User: The target is pimeloyl-ACP methyl ester carboxylesterase from Actinomycetota: MKVDINGTTLHYVEAGTRGEPILLVHGFPETSYAFHRVMPLLAGNHRVFAVDLRGFGDSAAGDNDSATAAEDLHQLIAHFGVGPVHLVGQDIAGGAVYRLAATHPEDVRTLIAVEMGLAGYGLEALADVTHGGAWHIGVLAAPGVPEMLLAGHEREFLEYLLPAGDVGEFARTYARPGGWRGAAGLYRSMLREGDELRALPTLTMPVLAVGPFAVATMRQVAQQVTAVELDGVGHYVALEAPERLAHAVLDFIRGC

The starting nanobody, numbered sequentially, is: QVQLVESGGGLVQPGGSLRLSCAASGRLTLFGGPYYMAWFRQAPGQGLEAVATIFSVGDITYYADSVKGRFTISRDNSKNTLYLQMNSLRAEDTAVYYCAAYDFFNRRQEYWGQGTLVTVSS

The two are predicted to dock like this:
Amino acid sequence: MKVDINGTTLHYVEAGTRGEPILLVHGFPETSYAFHRVMPLLAGNHRVFAVDLRGFGDSAAGDNDSATAAEDLHQLIAHFGVGPVHLVGQDIAGGAVYRLAATHPEDVRTLIAVEMGLAGYGLEALADVTHGGAWHIGVLAAPGVPEMLLAGHEREFLEYLLPAGDVGEFARTYARPGGWRGAAGLYRSMLREGDELRALPTLTMPVLAVGPFAVATMRQVAQQVTAVELDGVGHYVALEAPERLAHAVLDFIRGC
Amino acid sequence: QVQLVESGGGLVQPGGSLRLSCAASGRLTLFGGPYYMAWFRQAPGQGLEAVATIFSVGDITYYADSVKGRFTISRDNSKNTLYLQMNSLRAEDTAVYYCAAYDFFNRRQEYWGQGTLVTVSS
């Protein structure tokens, strides 16, 4: 499914026909395909949507930043016409889903933060390789450098980042013209937006935080945080443990 | 290759304190990115329980509800050492305590210490 909103074309997938809606928002280097095993597990009880962010997957290629992505999600929820959603965000999507929840709380029944952090609350320090940070953040944020270093090496780079399996589908659209611009833009906004995020109001809707990094982050910015740690599960939770993630989400929603 | 060695365990009275240390030999940066360090424990006849976790960067920590407010995880990057300060100890804190280190992005590489016994008893 594709929709023209906010000056771009977004691709999304849908499953289920009833129940409170769930919107799934992937991070880097994934797409909506990250949720292809989670979606059927949620769809029995919920109407489920998974979006490709601006500049990712089958959405239109091009520039992005977290504020633009938040507005895209706001207009996408309005387009669905299903009322407020249970919003699931992971990884680099954190800035966008937090901005959405803080500035449009009427869109968000709950926020489910999966292995995500926030600039202004520690996340930007992950770019500092001298303290064990992720060197690829610097590569993605540097203008023109992703195209220079990663073009023609998409599969190899993703094999370095992701768990075994599914690399081909995630690599497919990075090879297109402008394919790295969306990810690059989100990492650039991540590195500069800390003060803006700190100025946003504390979240009042219920929050589920999955993974220690998300728990530590969300406890700083939300009034109601349920903490879940999925022992033995790494950063790419939907790929590594789709059943456990789906159960944690459903249990959380049911208790609200 | 990373090796983790715990120390500081022992017998302590209820209400007492202990400080555990975990010395890492080798370079934790061999993960090639961010990593967690953590304390786990296993009481007799029980499963493994995550106690506290600290990230390679920033002041980001996580605590199990059972120890929150009593235990403090910290690290000294210059000494490549992880600490667990345990205050207000209770009998139910009796366990073998393990230090672990693992990649933030995936769990293909993880390292475990051999454990140090903590006994809380009168």
């Amino acid at each position: 499914m594709k929709v023209d909103i906010n000056g771009t074309t977004l691709h999304y997938v849908e499953a289920g026909t009833r129940g409170e809606p769930i919107l799934l928002v992937h991070g880097f280097p994934e797409t909506s395909y990250a949720f292809h095993r989670v979606m059927p597990l949620l769809a029995g009880n919920h109407r489920v949507f998974a979006v490709d962010l601006r500049g990712f997957g089958d959405s239109a290629a091009g520039d992005n930043d977290s504020a633009t992505a938040a507005e895209d999600l706001h207009q996408l929820i309005a387009h669905f016409g299903v009322g407020p959603v249970h919003l699931v965000g992971q990884d680099i999507a954190g800035g966008a889903v937090y901005r959405l929840a803080a500035t449009h709380p009427e869109d968000v029944r709950t926020l489910i933060a999966v292995e995500m952090g926030l600039a202004g609350y520690g996340l930007e320090a992950l770019a500092d390789v001298t303290h064990g940070g992720a060197w690829h953040i610097g590569v993605l944020a540097a203008p023109g450098v992703p195209e220079m270093l990663l073009a023609g090496h998409e599969r190899e780079f993703l094999e370095y980042l992701l768990p075994a399996g599914d690399v081909g589908e995630f690599a497919r659209t990075y090879a297109r013209p402008g394919g790295w611009r969306g990810a690059a833009g989100l990492y650039r906004s991540m590195l500069r937006e800390g003060d803006e995020l700190r100025a946003l109001p504390t979240l009042t809707m219920p929050v589920l935080a999955v993974g220690p990094f998300a728990v530590a982050t969300m406890r700083q910015v939300a009034q109601q945080v349920t903490a879940v740690e999925l022992d033995g599960v790494g950063h790419y939770v939907a790929l590594e443990a789709p059943e456990r993630l789906a159960h944690a989400v459903l249990d959380f929603i049911r208790g609200c | 290759q990373v090796q983790l060695v715990e120390s500081g365990g022992g017998l302590v009275q209820p209400g007492g304190s202990l400080r555990l240390s975990c010395a890492a030999s080798g370079r934790l940066t061999l993960f090639g990115g961010p990593y967690y360090m953590a304390w786990f424990r296993q009481a007799p006849g029980q499963g493994l329980e995550a106690v506290a976790t600290i990230f390679s960067v920033g002041d980001i920590t996580y605590y199990a509800d059972s120890v929150k407010g009593r235990f403090t995880i910290s690290r000294d990057n210059s000494k490549n050492t992880l600490y667990l300060q345990m205050n207000s100890l209770r009998a139910e804190d009796t366990a073998v305590y393990y230090c672990a280190a693992y990649d933030f992005f995936n769990r293909r590489q993880e390292y475990w210490g051999q454990g140090t016994l903590v006994t809380v008893s009168s």

All structures and changes in binding here come from computation, not measurement. What happens with S56L/V57S in the binder's CDR2?

Expert: Predicted affinity is lower. In the parent, the best design so far, V57 rests against target A125, L126 and H131, while S56 grazes target H131 and G132. The candidate cannot be placed reliably, so its contacts are unknown. Losing valine's nonpolar surface may matter, but the swaps cannot be separated.

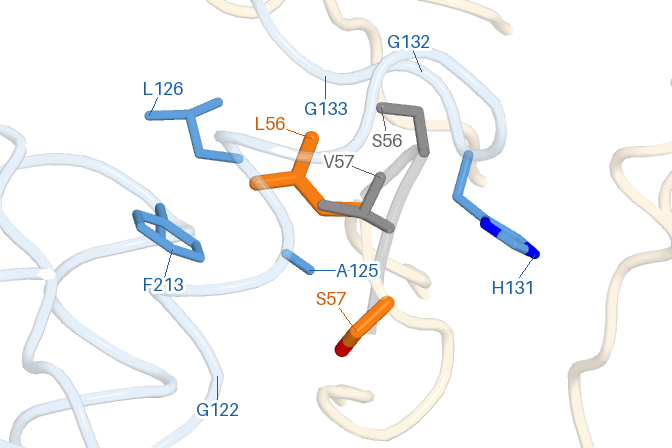
S56L/V57S near target A125, L126, H131 and G132, with old side chains gray, new ones orange and target residues blue. The close-ups each come from a single predicted structure, whose polar contacts are dashed; some don't hold up in repeat predictions, and the text doesn't count them.

User: What about P34W/F55I?

Expert: This candidate is a far poorer predicted binder. The parent's P34, in CDR1, nestles against target L126, G133 and A134, and its F55, in CDR2, meets target F213. No dependable model of the new complex emerges. Tryptophan may be too large for the proline's place, and isoleucine may substitute badly for a flat ring.

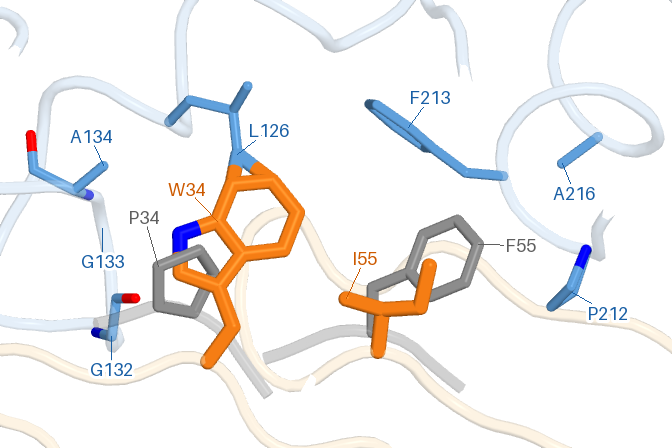
P34W/F55I near target L126, G133, A134 and F213.

User: How does S56N/I60M/Y102R fare?

Expert: It outperforms the start in silico and becomes the parent. Binder N56 hydrogen-bonds to the backbone of target H131, which serine only brushes. M60 keeps isoleucine's contacts with target G122 and F213 and also reaches A216 and T217. In CDR3, position 102 trades a faint contact with target E229 for one with G232.

The longer amide and flexible methionine plausibly supply the gain, although no swap is isolated. It comes despite binder Y36 leaving target P212 and binder F104 leaving target H235.

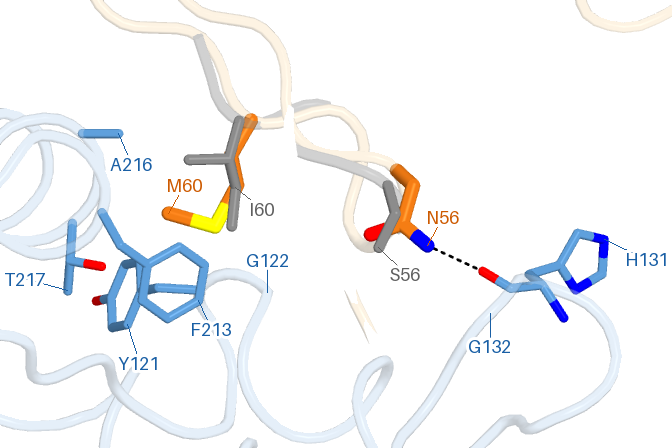
S56N/I60M near target G122, H131, F213, A216 and T217.

User: What does T61I/F105Y do?

Expert: Predicted affinity is higher, and both swaps carry forward. In CDR3, Y105 retains phenylalanine's contacts with target H136 and H235, adds A134, and forms a backbone-to-backbone hydrogen bond with H235. That bond does not use the new hydroxyl, so the loop may simply sit better. Binder position 61 skims target A216 before and after, though a contribution from it cannot be excluded.

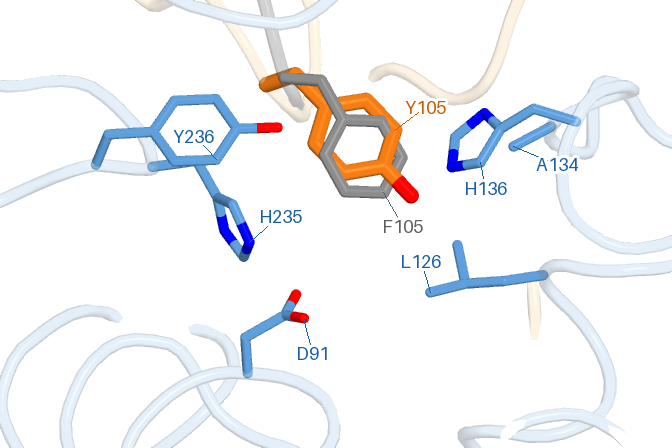
F105Y near target A134, H136, H235 and Y236.

User: And P34Q/F55A/M60V?

Expert: The candidate underperforms badly in silico. In the parent, P34 contacts target L126, G133 and A134, F55 covers target P212 and F213, and M60 spans target G122, F213, A216 and T217. The new arrangement is too uncertain to describe, but shortening two hydrophobic side chains and making a third polar probably strips away much of that packing.

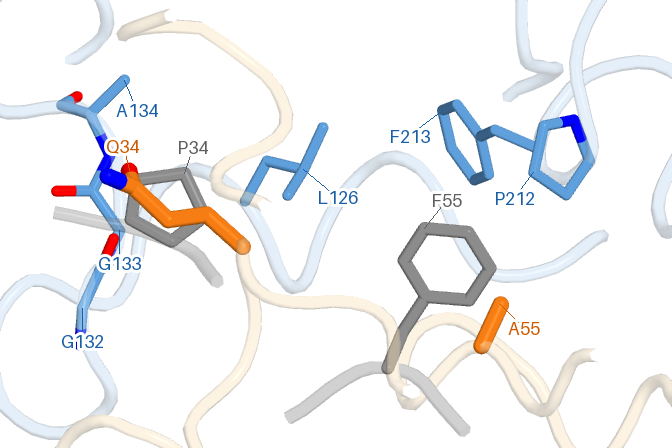
P34Q/F55A near target L126, G133, A134, P212 and F213.

User: What comes of G33H/F55I/R108G?

Expert: Predicted affinity is much lower. Binder I55 keeps target F213 but loses P212, H33 remains as marginal as glycine, and G108 gives up a light touch on target G232. Elsewhere, the parent's salt bridge from R102 to target D231 disappears, as does its Y105 backbone bond. New contacts, including a hydrogen bond from binder Y36 to target E115, apparently fail to compensate.

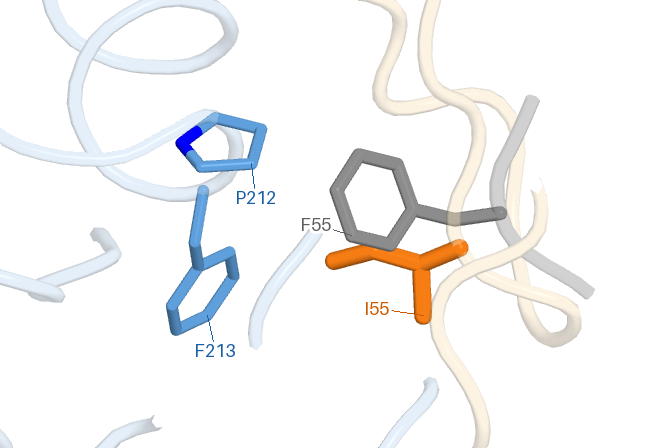
F55I near target P212 and F213.

User: How about G33K/Y105W?

Expert: It is a poorer predicted binder than the parent. Binder K33 now lies against target Y160, whereas glycine only grazes target G132 and G133. W105 keeps its packing and backbone bond with target H235 but loses A134 and H136. The larger indole may fit this spot less well than a single ring, though the lysine could share the blame.

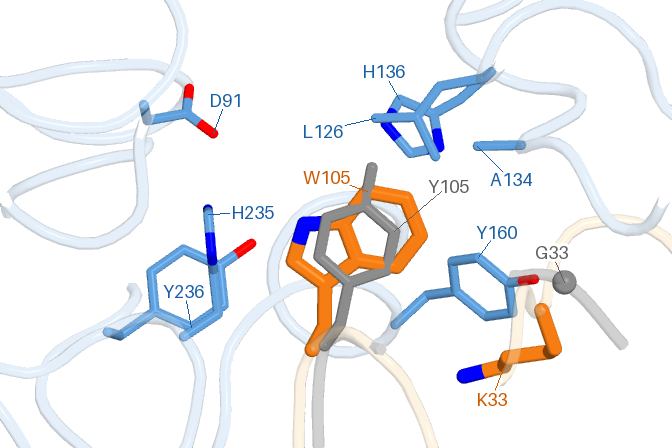
G33K/Y105W near target A134, H136, Y160 and H235.

User: What happens with G33H/R107N/R108F?

Expert: This candidate underperforms by a wide margin in silico. The parent's R107, in CDR3, forms a salt bridge with target E115 and lies along V233 and G234; N107 meets target L161 instead. Binder F108 gains target H235 and Y236, while H33 stays peripheral. The whole binder shifts, losing its R102 salt bridge and Y105 backbone bond, which suggests the new contacts come at the expense of better ones.

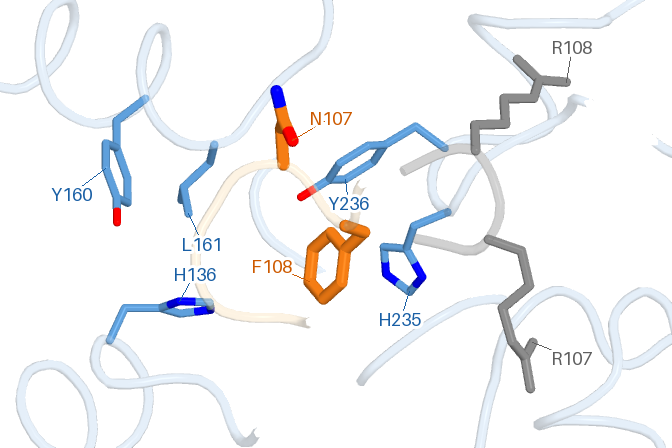
R107N/R108F near target L161, H235 and Y236, with the old binder laid onto the new pose.

User: And F55L/Y105F?

Expert: Predicted affinity is essentially unchanged, so the parent stays. Binder L55 holds target F213 but releases P212. F105 loses the backbone bond to target H235 while adding contact with Y236. The binder's R102 salt bridge also goes, but its Y36, V57 and F104 pick up target P212, H131 and H235, respectively. Gains and losses seem to cancel, and in this pairing position 55 manages without a ring.

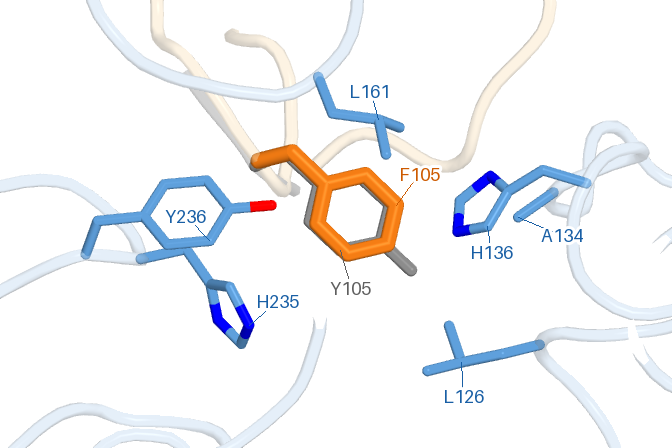
Y105F near target A134, H136, H235 and Y236.

User: What does M60F/R108D do?

Expert: It makes a poorer predicted binder. F60 keeps target G122, F213 and A216 but misses T217, perhaps because a rigid ring follows the surface less closely than methionine. Binder D108 has no lasting target contact. The binder also loses its R102 salt bridge and Y105 backbone bond, so the charge reversal could be unsettling CDR3.

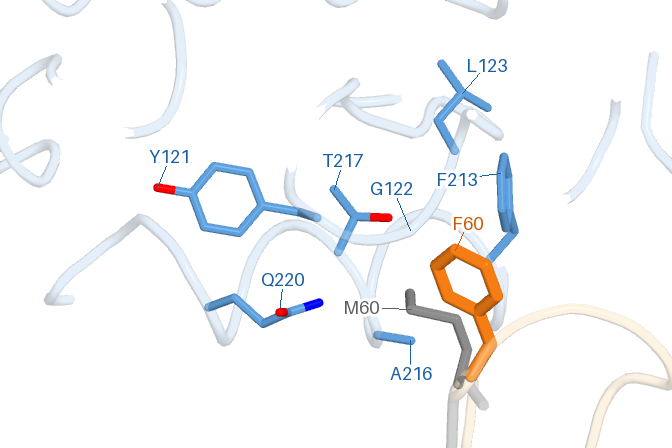
M60F near target G122, F213, A216 and T217.

User: How does F55Y/R107L fare?

Expert: Predicted affinity is lower. Binder Y55 preserves the contacts with target P212 and F213 and adds a hydrogen bond to the F213 backbone. L107 lies along target G232, V233 and G234 but cannot make arginine's salt bridge to E115. That loss may outweigh the new bond, although tyrosine could carry a cost of its own.

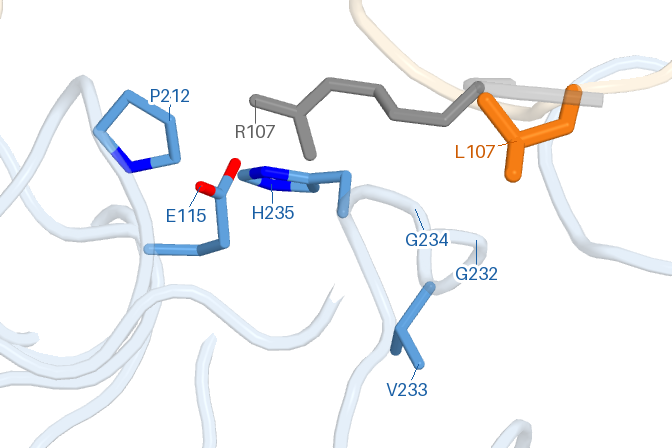
R107L near target E115, G232, V233 and G234.

User: What about G33L/Y62L?

Expert: The candidate underperforms the parent in silico. Binder L33, like glycine, makes only glancing contact. In CDR2, L62 keeps tyrosine's contacts with target P212 and V215 and adds A216, but neighboring binder Y63 loses its backbone hydrogen bond to target R219. The ring at 62 may help position that stretch of chain, though neither swap is tested alone.

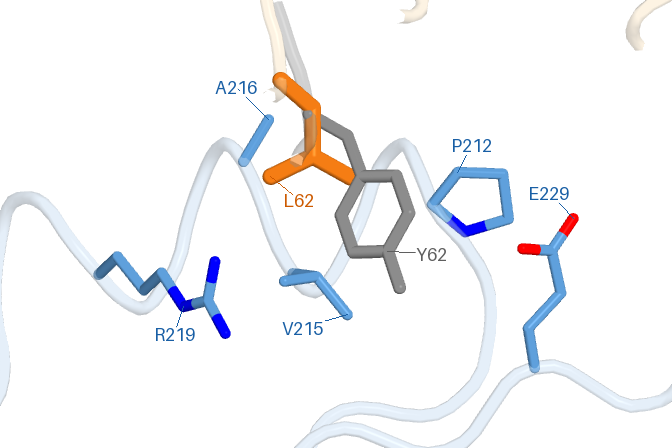
Y62L near target P212, V215, A216 and R219.

User: And L30D/D59G?

Expert: This is a better predicted binder, and it becomes the parent. Neither binder position, 30 in CDR1 or 59 in CDR2, touches the target consistently before or after. The one gain is between binder V57 and target H131, so the contacts explain little. Glycine might let CDR2 settle more comfortably, but that is conjecture.

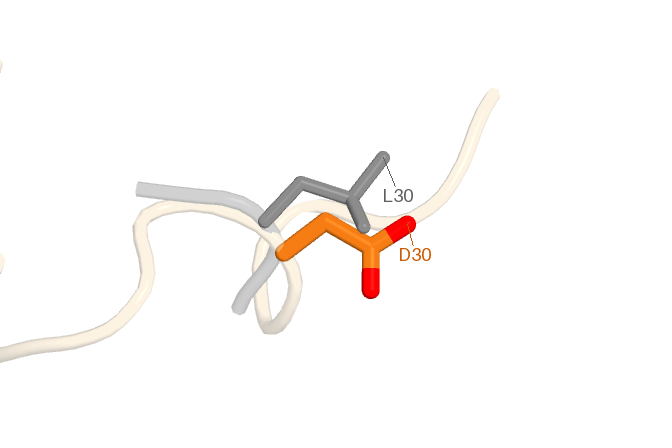
L30D, with no target residue close enough to be drawn.

User: What comes of N56T/V57F/G58W?

Expert: Predicted affinity is far lower. Binder T56 loses asparagine's hydrogen bond to target H131. F57 keeps target A125 and L126, reaches F213 and bonds backbone to backbone with H131, while W58 gains target Y121 and G122. However, binder T53 leaves target P212, and binder F104 leaves target L126. The added bulk in CDR2 may pry other parts of the interface away.

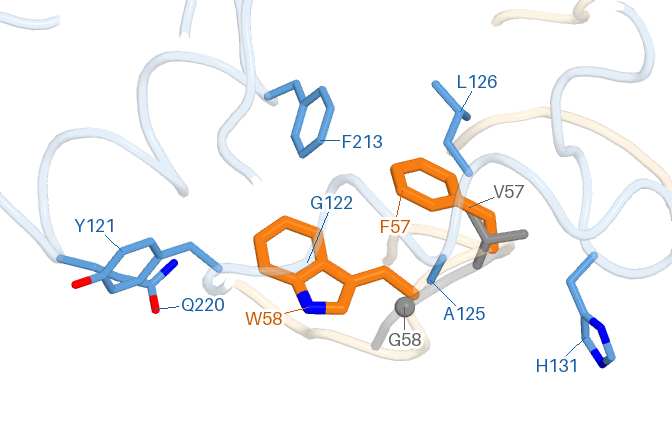
V57F/G58W near target Y121, G122, A125, L126, H131 and F213.

User: How about P34D/V57Y?

Expert: It underperforms heavily in silico. The parent's P34 and V57 share target L126 and between them cover the target loop from H131 to A134. The candidate has no trustworthy placement from which to read contacts. A charge at 34 and a large ring at 57 may both be ill suited to a surface otherwise met by compact, nonpolar side chains.

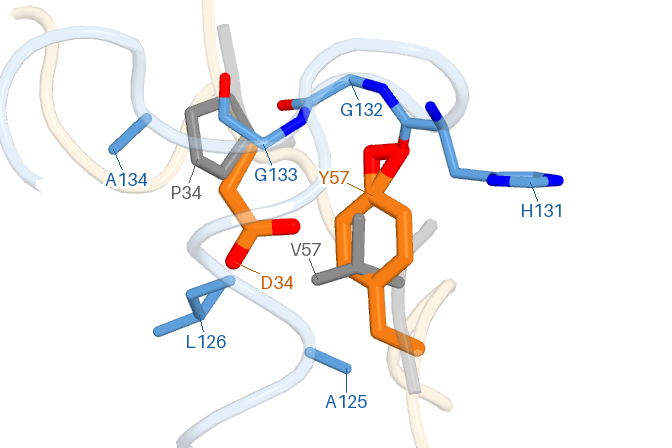
P34D/V57Y near target A125, L126, H131, G133 and A134.

User: Which design is best overall?

Expert: The one carrying L30D/S56N/D59G/I60M/T61I/Y102R/F105Y is a far better predicted binder than the start, with a confidently modelled interface. Its sequence is: QVQLVESGGGLVQPGGSLRLSCAASGRLTDFGGPYYMAWFRQAPGQGLEAVATIFNVGGMIYYADSVKGRFTISRDNSKNTLYLQMNSLRAEDTAVYYCAARDFYNRRQEYWGQGTLVTVSS

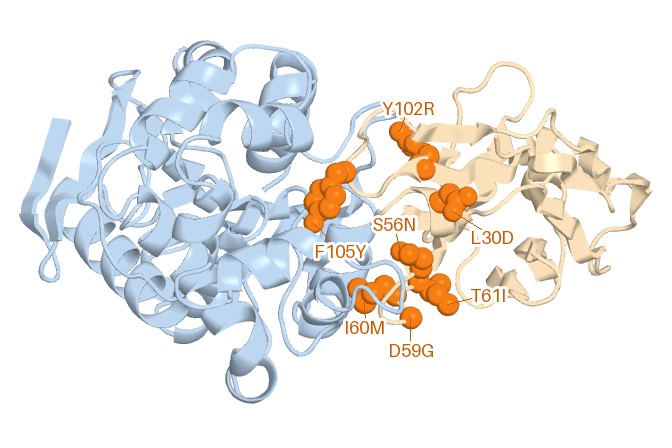
The final complex, with the target pale blue, the binder pale orange and side chains that differ from the start as orange spheres.

User: What does this target want from a binder?

Expert: The predictions favor hydrophobic cover of the target helix around P212 and F213, supplied by binder F55, a flexible M60 and an aromatic Y62, with help from T53 and F104. Around target L126 and the H131 to A134 loop, they favor compact, nonpolar binder residues, P34 and V57, plus a hydrogen-bonding N56. Target A134, H136 and H235 suit a single aromatic ring at binder position 105, tyrosine or phenylalanine. From the framework, the Y63 backbone and acidic D65 engage target R219. Binder D30 and G59 are favored together despite making no steady contact.

Because swaps come in groups, the cautions are inferences. Predicted affinity falls in every candidate that replaces binder G33, P34, V57, R107 or R108, even though G33 and those arginines are not among the final design's main contacts. It also falls with isoleucine, alanine or tyrosine at 55, while leucine appears tolerable. The predictions likewise discourage large rings at 57, 58 and 60 and tryptophan at 105, where extra bulk tends to come with the loss of existing contacts.